# Shaping a minibinder against a Nitrospira DUF5615 protein

The site on this DUF5615 domain-containing protein from Nitrospira sets small nonpolar side chains among long, charged ones. A partner has to cover valines and alanine while leaving the neighbouring arginines, lysine and glutamate with suitable polar company. The binder is a helical miniprotein of 77 residues.

Target sequence: MKFLLDVCCSSHSLRRLLVECGHDVRLVSETDPRASDETVLAMAHEEGRVVITEDKDFGELIAVQRRPHSGIIRFLELSVSEQVTAMQEVLSHYRSELELRAVMVVTRGRIRVRPRT

Starting binder: SKEEISRQIDRLEEAYELYQQGKISDEEALREFEKVMEKVFEENPELKKEYEKFKKENKGNVEPIYDFLWVKLNNML

This is the structural model for those sequences.
Amino acid sequence: MKFLLDVCCSSHSLRRLLVECGHDVRLVSETDPRASDETVLAMAHEEGRVVITEDKDFGELIAVQRRPHSGIIRFLELSVSEQVTAMQEVLSHYRSELELRAVMVVTRGRIRVRPRT
Amino acid sequence: SKEEISRQIDRLEEAYELYQQGKISDEEALREFEKVMEKVFEENPELKKEYEKFKKENKGNVEPIYDFLWVKLNNML
Repeated sequence: MKFLLDVCCSSHSLRRLLVECGHDVRLVSETDPRASDETVLAMAHEEGRVVITEDKDFGELIAVQRRPHSGIIRFLELSVSEQVTAMQEVLSHYRSELELRAVMVVTRGRIRVRPRT
Repeated sequence: SKEEISRQIDRLEEAYELYQQGKISDEEALREFEKVMEKVFEENPELKKEYEKFKKENKGNVEPIYDFLWVKLNNML
């Protein structure tokens, strides 16, 4: 799958996991680290990328402002190692939801999914 | 509290699931959503105002209203 890692989620460990699993990964920090959330969301959707972030504002853009998107994963209060473990669970058990461009909010011990359909 | 918000998200998701299964009507689903949100709206009058505007703009469409509420509650965690 294709991912765009927001600046807050651009750890080497998370990027390495995704690349080693065969995914196409871009980093906002290496593209335009000052891009607004609106610009990041538009760039991700244009390329069919799931946004990985810690920022609650992406949910607001899609559900309130109804902007187009190709999926969002938001980590909430997770360490880098917890994000890697959670991402492994998402790819193993929630892959079909992710391919349907769901919105996910991931906390310790909990994955909440809002499917598009 | 964050645990209360988590329980409210659970109740919201349960109501939407019943709606998707055809077990409750559009009107019943919206009524259940608003019941779940009652305390949150009481404590957050600006959110209630935003909700009423959004509901008017999307009248009769359960899915965008559910999405709005789901995201708003998750942003309170």

All structures and binding effects here are computed rather than measured. Each mutant is built on and compared with the parent, the best design so far.

## p.Glu13Gln + p.Phe68Gly + p.Val71Trp

Binder Glu13, in helix 1, forms a salt bridge with target Arg112. In helix 4, Phe68 rests on target Val64, and Val71 on target Gly59 and Ala63. The modelled interaction gets much weaker. Gln13 finds no steady partner, Gly68 only grazes Ala63, and Trp71 reaches from Gly59 to target Val103 and Val105. Lost charge pairing, lost nonpolar cover and crowding could each contribute.

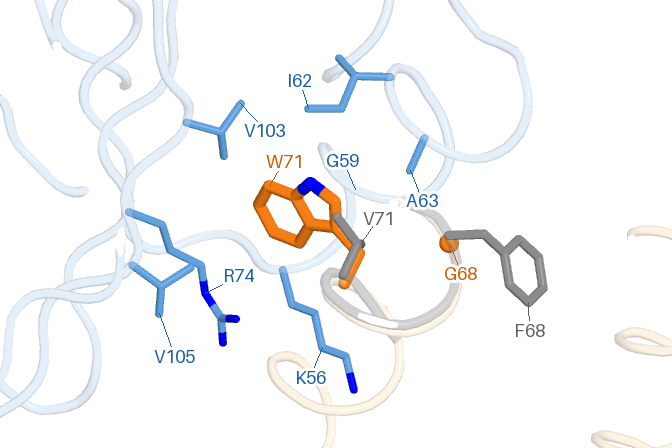
Changes p.Val71Trp and p.Phe68Gly near target Gly59, Ala63, Val103 and Val105, with old side chains gray, new ones orange and target residues blue. Dashes in these pictures mark polar contacts in a single prediction; the discussion ignores those that don't recur across predictions.

## p.Glu63Trp + p.Leu77Val

Binder Glu63, in helix 4, brushes target Thr117, while the terminal Leu77 lies against target Leu76. This pair is predicted to be severely damaging. Trp63 spreads over target Arg114, Arg116 and Thr117, and Val77 keeps the Leu76 contact, but binder Trp70 loses target Val103. The added ring may shift helix 4, although the shorter terminal residue could also matter.

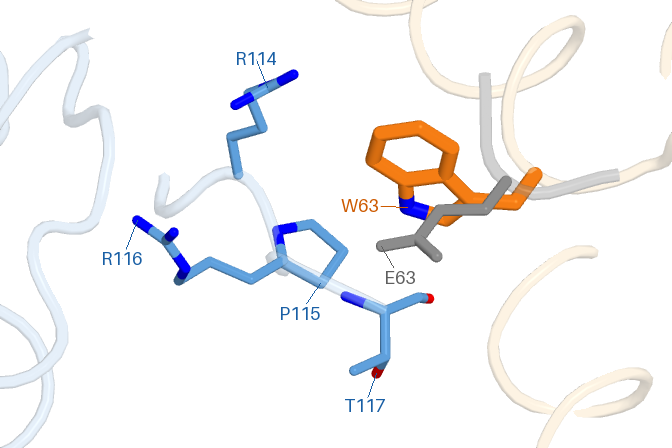
Change p.Glu63Trp beside target Arg114, Arg116 and Thr117.

## p.Asp10Arg

Binder Asp10, in helix 1, pairs with target Arg110 and Arg112. Reversing its charge is expected to reduce affinity. Arg10 sits close to the like charge of Arg110, while Arg112 also loses its salt bridge to binder Glu13 and its backbone hydrogen bond with binder Ser6. Repulsion probably unsettles this whole polar network.

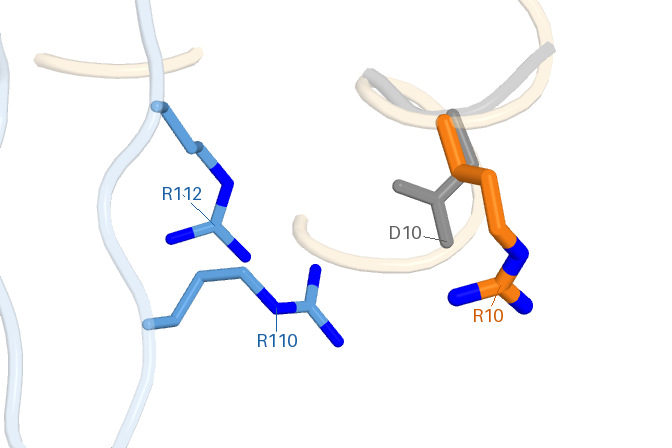
Change p.Asp10Arg facing target Arg110 and Arg112.

## p.Ile9Phe + p.Phe68Tyr

Binder Ile9, in helix 1, leans on target Arg112, and Phe68 covers target Val64. The mutant ranks worse. Both new residues keep the same partners, so the contacts do not explain the decline.

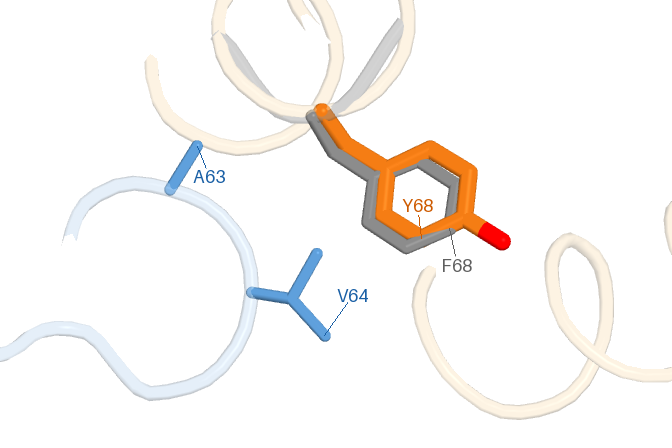
Change p.Phe68Tyr near target Ala63 and Val64.

## p.Phe54Tyr

From helix 3, binder Phe54 also covers target Val64. Adding a hydroxyl is predicted to be damaging. Tyr54 retains that contact and even hydrogen-bonds to the backbone of target Ala63. The bond may not repay the cost of stripping water from the hydroxyl at a nonpolar patch.

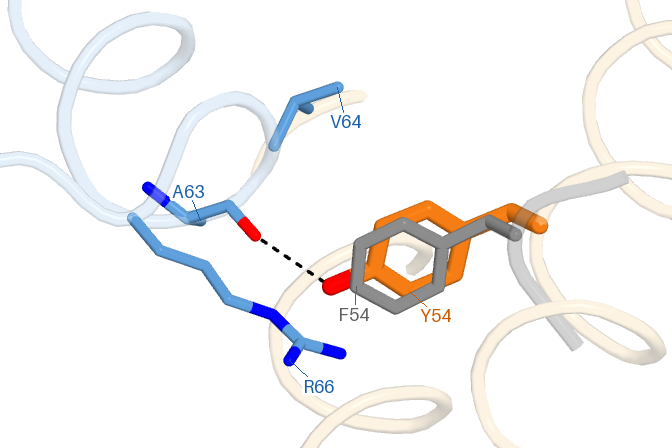
Change p.Phe54Tyr with target Ala63, Val64 and Arg66.

## p.Ile9Val + p.Phe54Met + p.Asn58Ser

Binder Ile9 touches target Arg112, Phe54 touches target Val64, and the loop residue Asn58 has no lasting partner. The modelled interaction gets weaker. Val9 stays on Arg112, but Met54 leaves Val64 and, like Ser58, only skims target Arg66. Uncovering Val64 is a plausible cause, though it is not tested separately.

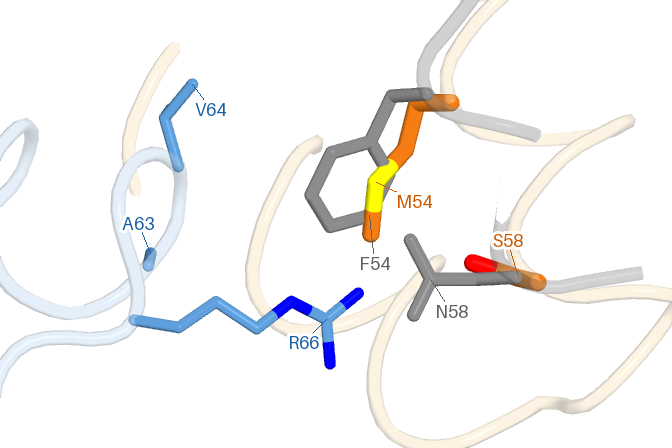
Changes p.Phe54Met and p.Asn58Ser near target Val64 and Arg66.

## p.Glu63Pro + p.Asn74Ile

Binder Glu63 has only a glancing contact with target Thr117. Asn74, in helix 4, lies on target Val105 and shares a backbone hydrogen bond with target Arg74. The pair is predicted to be tolerated, with about the same rank, and the parent stays. Pro63 has no steady target contact, while Ile74 keeps Val105 but loses the hydrogen bond. Either both changes matter little or their effects cancel.

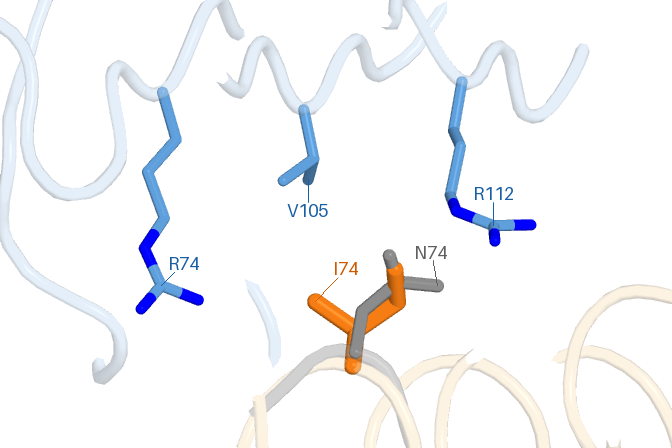
Change p.Asn74Ile among target Arg74, Val105 and Arg112.

## p.Glu63Asn

Here binder Glu63, at the fringe of target Thr117, changes alone. Affinity is expected to remain about the same, and the change is not kept. Asn63 settles more fully against Thr117, which suggests that this peripheral contact is worth little.

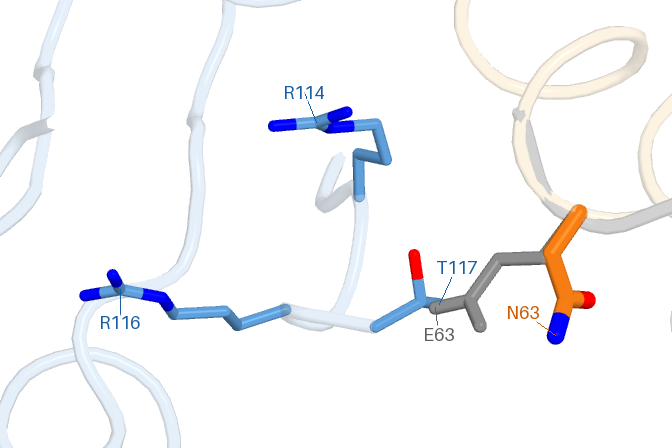
Change p.Glu63Asn beside target Arg114, Arg116 and Thr117.

## p.Asn58Gln + p.Asn74Asp + p.Asn75Leu

Binder Asn58 has no steady contact, and Asn74 meets target Arg74 and Val105. Asn75, in helix 4, lies on target Lys56 and hydrogen-bonds to its backbone and to target Glu60 and Arg74. The mutant ranks far worse. Gln58 grazes target Arg66, Asp74 gains a salt bridge with Arg74, and Leu75 keeps only its packing against Lys56. Binder Trp70 also loses target Val103 and Val113. The missing hydrogen bonds at position 75 are a likely cost, and a charge against Val105 may be another.

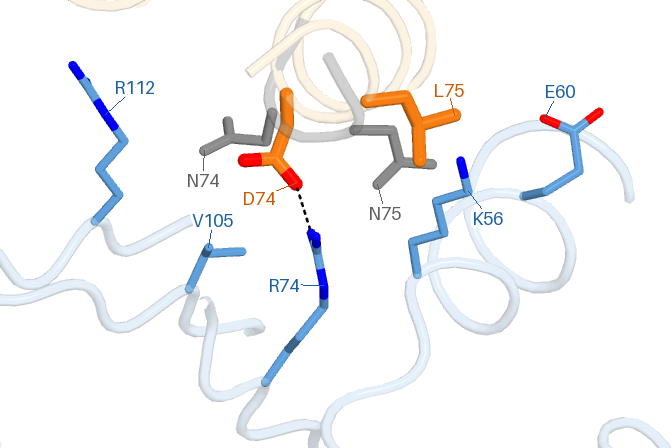
Changes p.Asn75Leu and p.Asn74Asp with target Lys56, Glu60, Arg74 and Val105.

## p.Ser6Asn

Binder Ser6, in helix 1, holds target Arg112 through hydrogen bonding that includes the backbone. The change is expected to enhance affinity, and this mutant becomes the parent. Asn6 makes the same kinds of bonds. Its longer amide may reach them with better geometry, but the contacts alone show no reason for the gain.

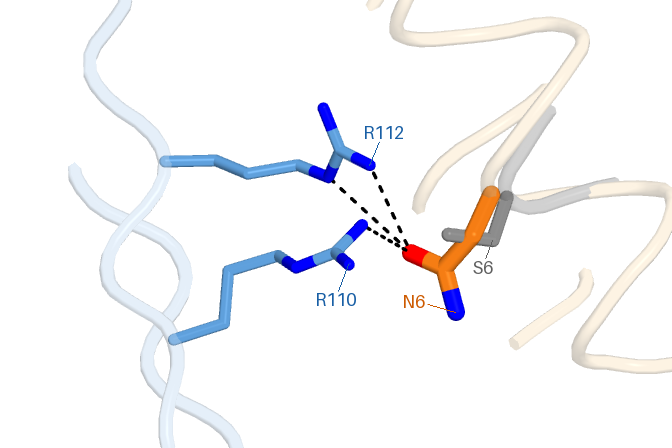
Change p.Ser6Asn next to target Arg110 and Arg112.

## p.Ile9Leu + p.Glu17Arg + p.Asp67Ala

Binder Ile9 rests on target Arg112, and Glu17, further along helix 1, has no steady partner. Asp67, in helix 4, both lies against target Arg114 and forms a salt bridge with it. The set is predicted to be advantageous and is carried forward. Leu9 and Ala67 keep their packing partners, and Arg17 remains free. The salt bridge disappears, but binder Tyr66 now meets Arg114 and binder Asn58 hydrogen-bonds to target Arg66. Leucine and alanine both favor helices, which may help, though no single change can take the credit.

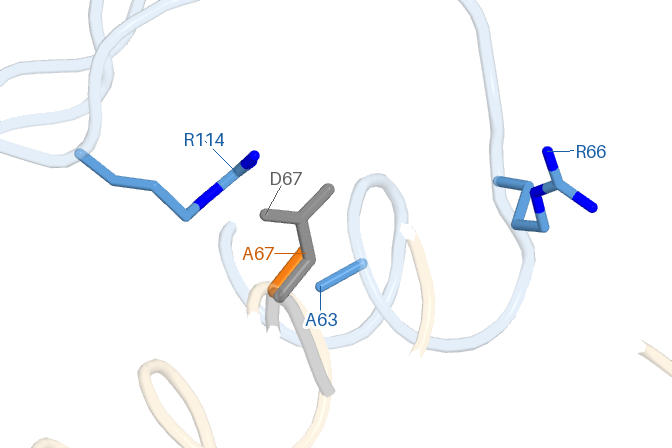
Change p.Asp67Ala near target Ala63, Arg66 and Arg114.

## p.Leu9Met + p.Phe68Met

In the new parent, binder Leu9 contacts target Arg112 and Phe68 still covers target Val64. The double methionine mutant ranks worse. Met9 keeps its partner, whereas Met68 makes only light contact with target Ala63 and Val64. A flexible chain may cover this patch less well than a flat ring.

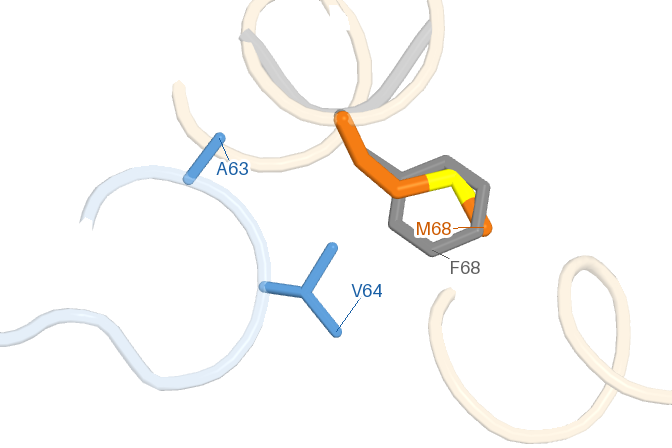
Change p.Phe68Met over target Ala63 and Val64.

## p.Pro64Ala + p.Asn74Ile

Binder Pro64, in helix 4, skims target Arg66. In this parent, Asn74 lies on target Val105 without its earlier backbone hydrogen bond. The modelled interaction gets stronger, and both changes enter the parent. Ala64 still only skims Arg66, while Ile74 spans Val105 and target Arg112. Broader nonpolar packing could explain the gain. However, Ile74 brought no net benefit alongside Pro63, so Ala64 or the intervening changes may be important.

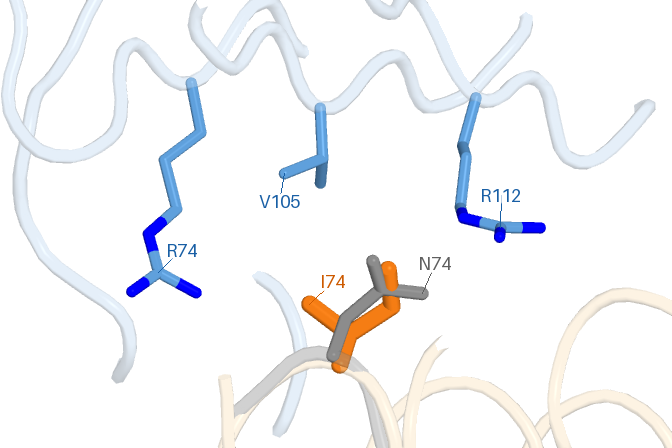
Change p.Asn74Ile with target Arg74, Val105 and Arg112.

## p.Asn6Glu + p.Leu9Trp

Binder Asn6 hydrogen-bonds to target Arg112, and Leu9 lies against the same residue. Replacing both is expected to reduce affinity. Glu6 trades the hydrogen bonds for a salt bridge, and Trp9 contacts target Arg110 as well as Arg112. Binder Asp10 and Glu13 both lose their bridges to Arg112, so the newcomers seem to displace an arrangement that already suited it.

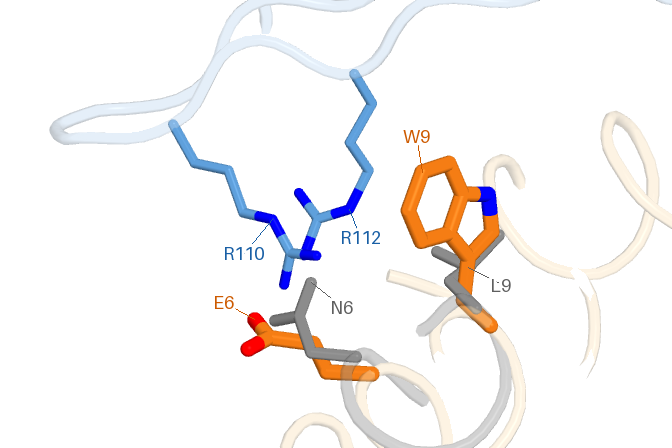
Changes p.Asn6Glu and p.Leu9Trp facing target Arg110 and Arg112.

## p.Leu9Met + p.Glu13Lys

Binder Leu9 and Glu13 both engage target Arg112, through packing and charge respectively. The combination is predicted to be damaging. Met9 stays in contact, but Lys13 has no steady partner, and binder Leu77 loses target Leu76. The broken salt bridge is a likely cause, although Met9 has now appeared in two poorer mutants and may share responsibility.

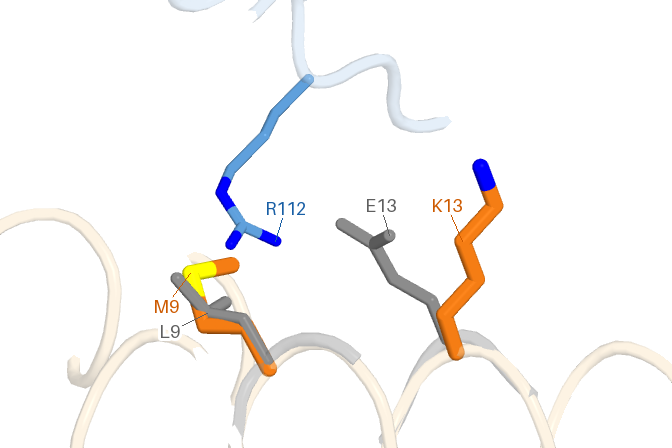
Changes p.Leu9Met and p.Glu13Lys beside target Arg112.

## p.Phe68Val + p.Asn75Gln

Binder Phe68 sits on target Val64, while Asn75 lies against target Lys56 and hydrogen-bonds to target Glu60 and Arg74. This mutant ranks worse. Val68 contacts target Ala63 and Val64, but Gln75 loses the hydrogen bonds and merely brushes Lys56 and Glu60. An extra methylene probably carries the amide out of position, and the smaller residue at 68 may add to the loss.

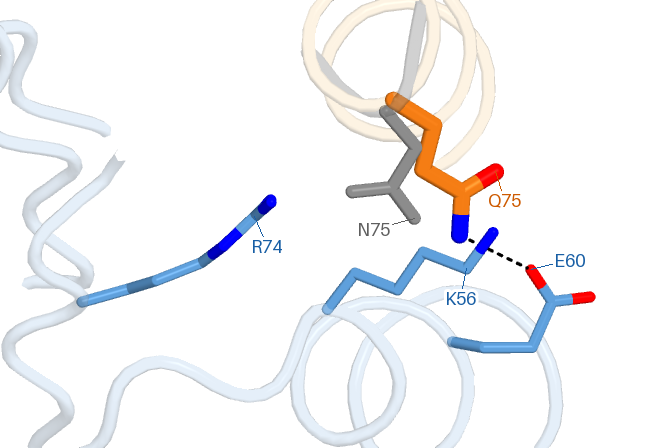
Change p.Asn75Gln among target Lys56, Glu60 and Arg74.

## The final design

The best design carries p.Ser6Asn + p.Ile9Leu + p.Glu17Arg + p.Pro64Ala + p.Asp67Ala + p.Asn74Ile. It ranks far better than the start, and its interface is predicted with confidence.

Final binder: SKEEINRQLDRLEEAYRLYQQGKISDEEALREFEKVMEKVFEENPELKKEYEKFKKENKGNVEAIYAFLWVKLINML

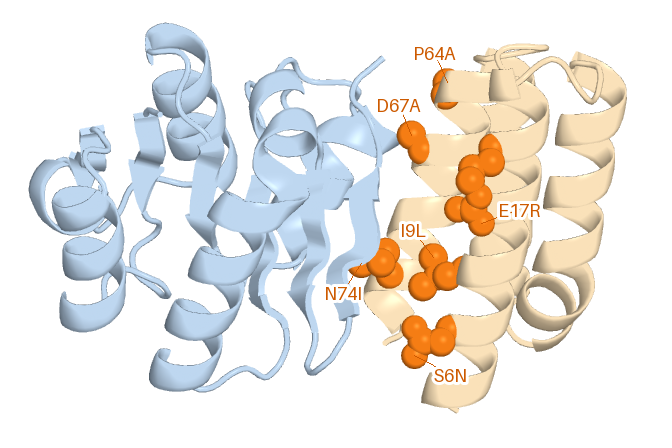
The whole final complex, with the target pale blue, the binder pale orange and side chains that differ from the start as orange spheres.

## What this target wants from a binder

On helix 1, the predictions favor a network around target Arg112: a neutral amide at position 6, leucine at 9 and acids at 10 and 13, with Asp10 also reaching target Arg110. Positive charge at 10 is disfavored, as is every mutant that removes the acid at 13.

Over the nonpolar surface, they favor phenylalanines at binder positions 54 and 68 against target Val64, compact Val71 against target Gly59 and Ala63, and Ile74 against target Val105. Binder Trp70, never itself changed, spans target Val103, Val105, Arg112 and Arg114, and alanine at 67 suffices beside Arg114. At the polar edge, the preferred designs keep binder Asn75 bonded to target Glu60 and Arg74, and binder Lys72 paired with Glu60. Many of these preferences come from combined changes and are less certain than those at 6, 10 and 54.

The predictions argue against a hydroxyl on the ring at 54, against replacing the short amide at 75, and against mutants that add tryptophan at 9, 63 or 71. A new hydrogen bond or salt bridge is no guarantee of a better modelled interaction, especially when existing partners are lost.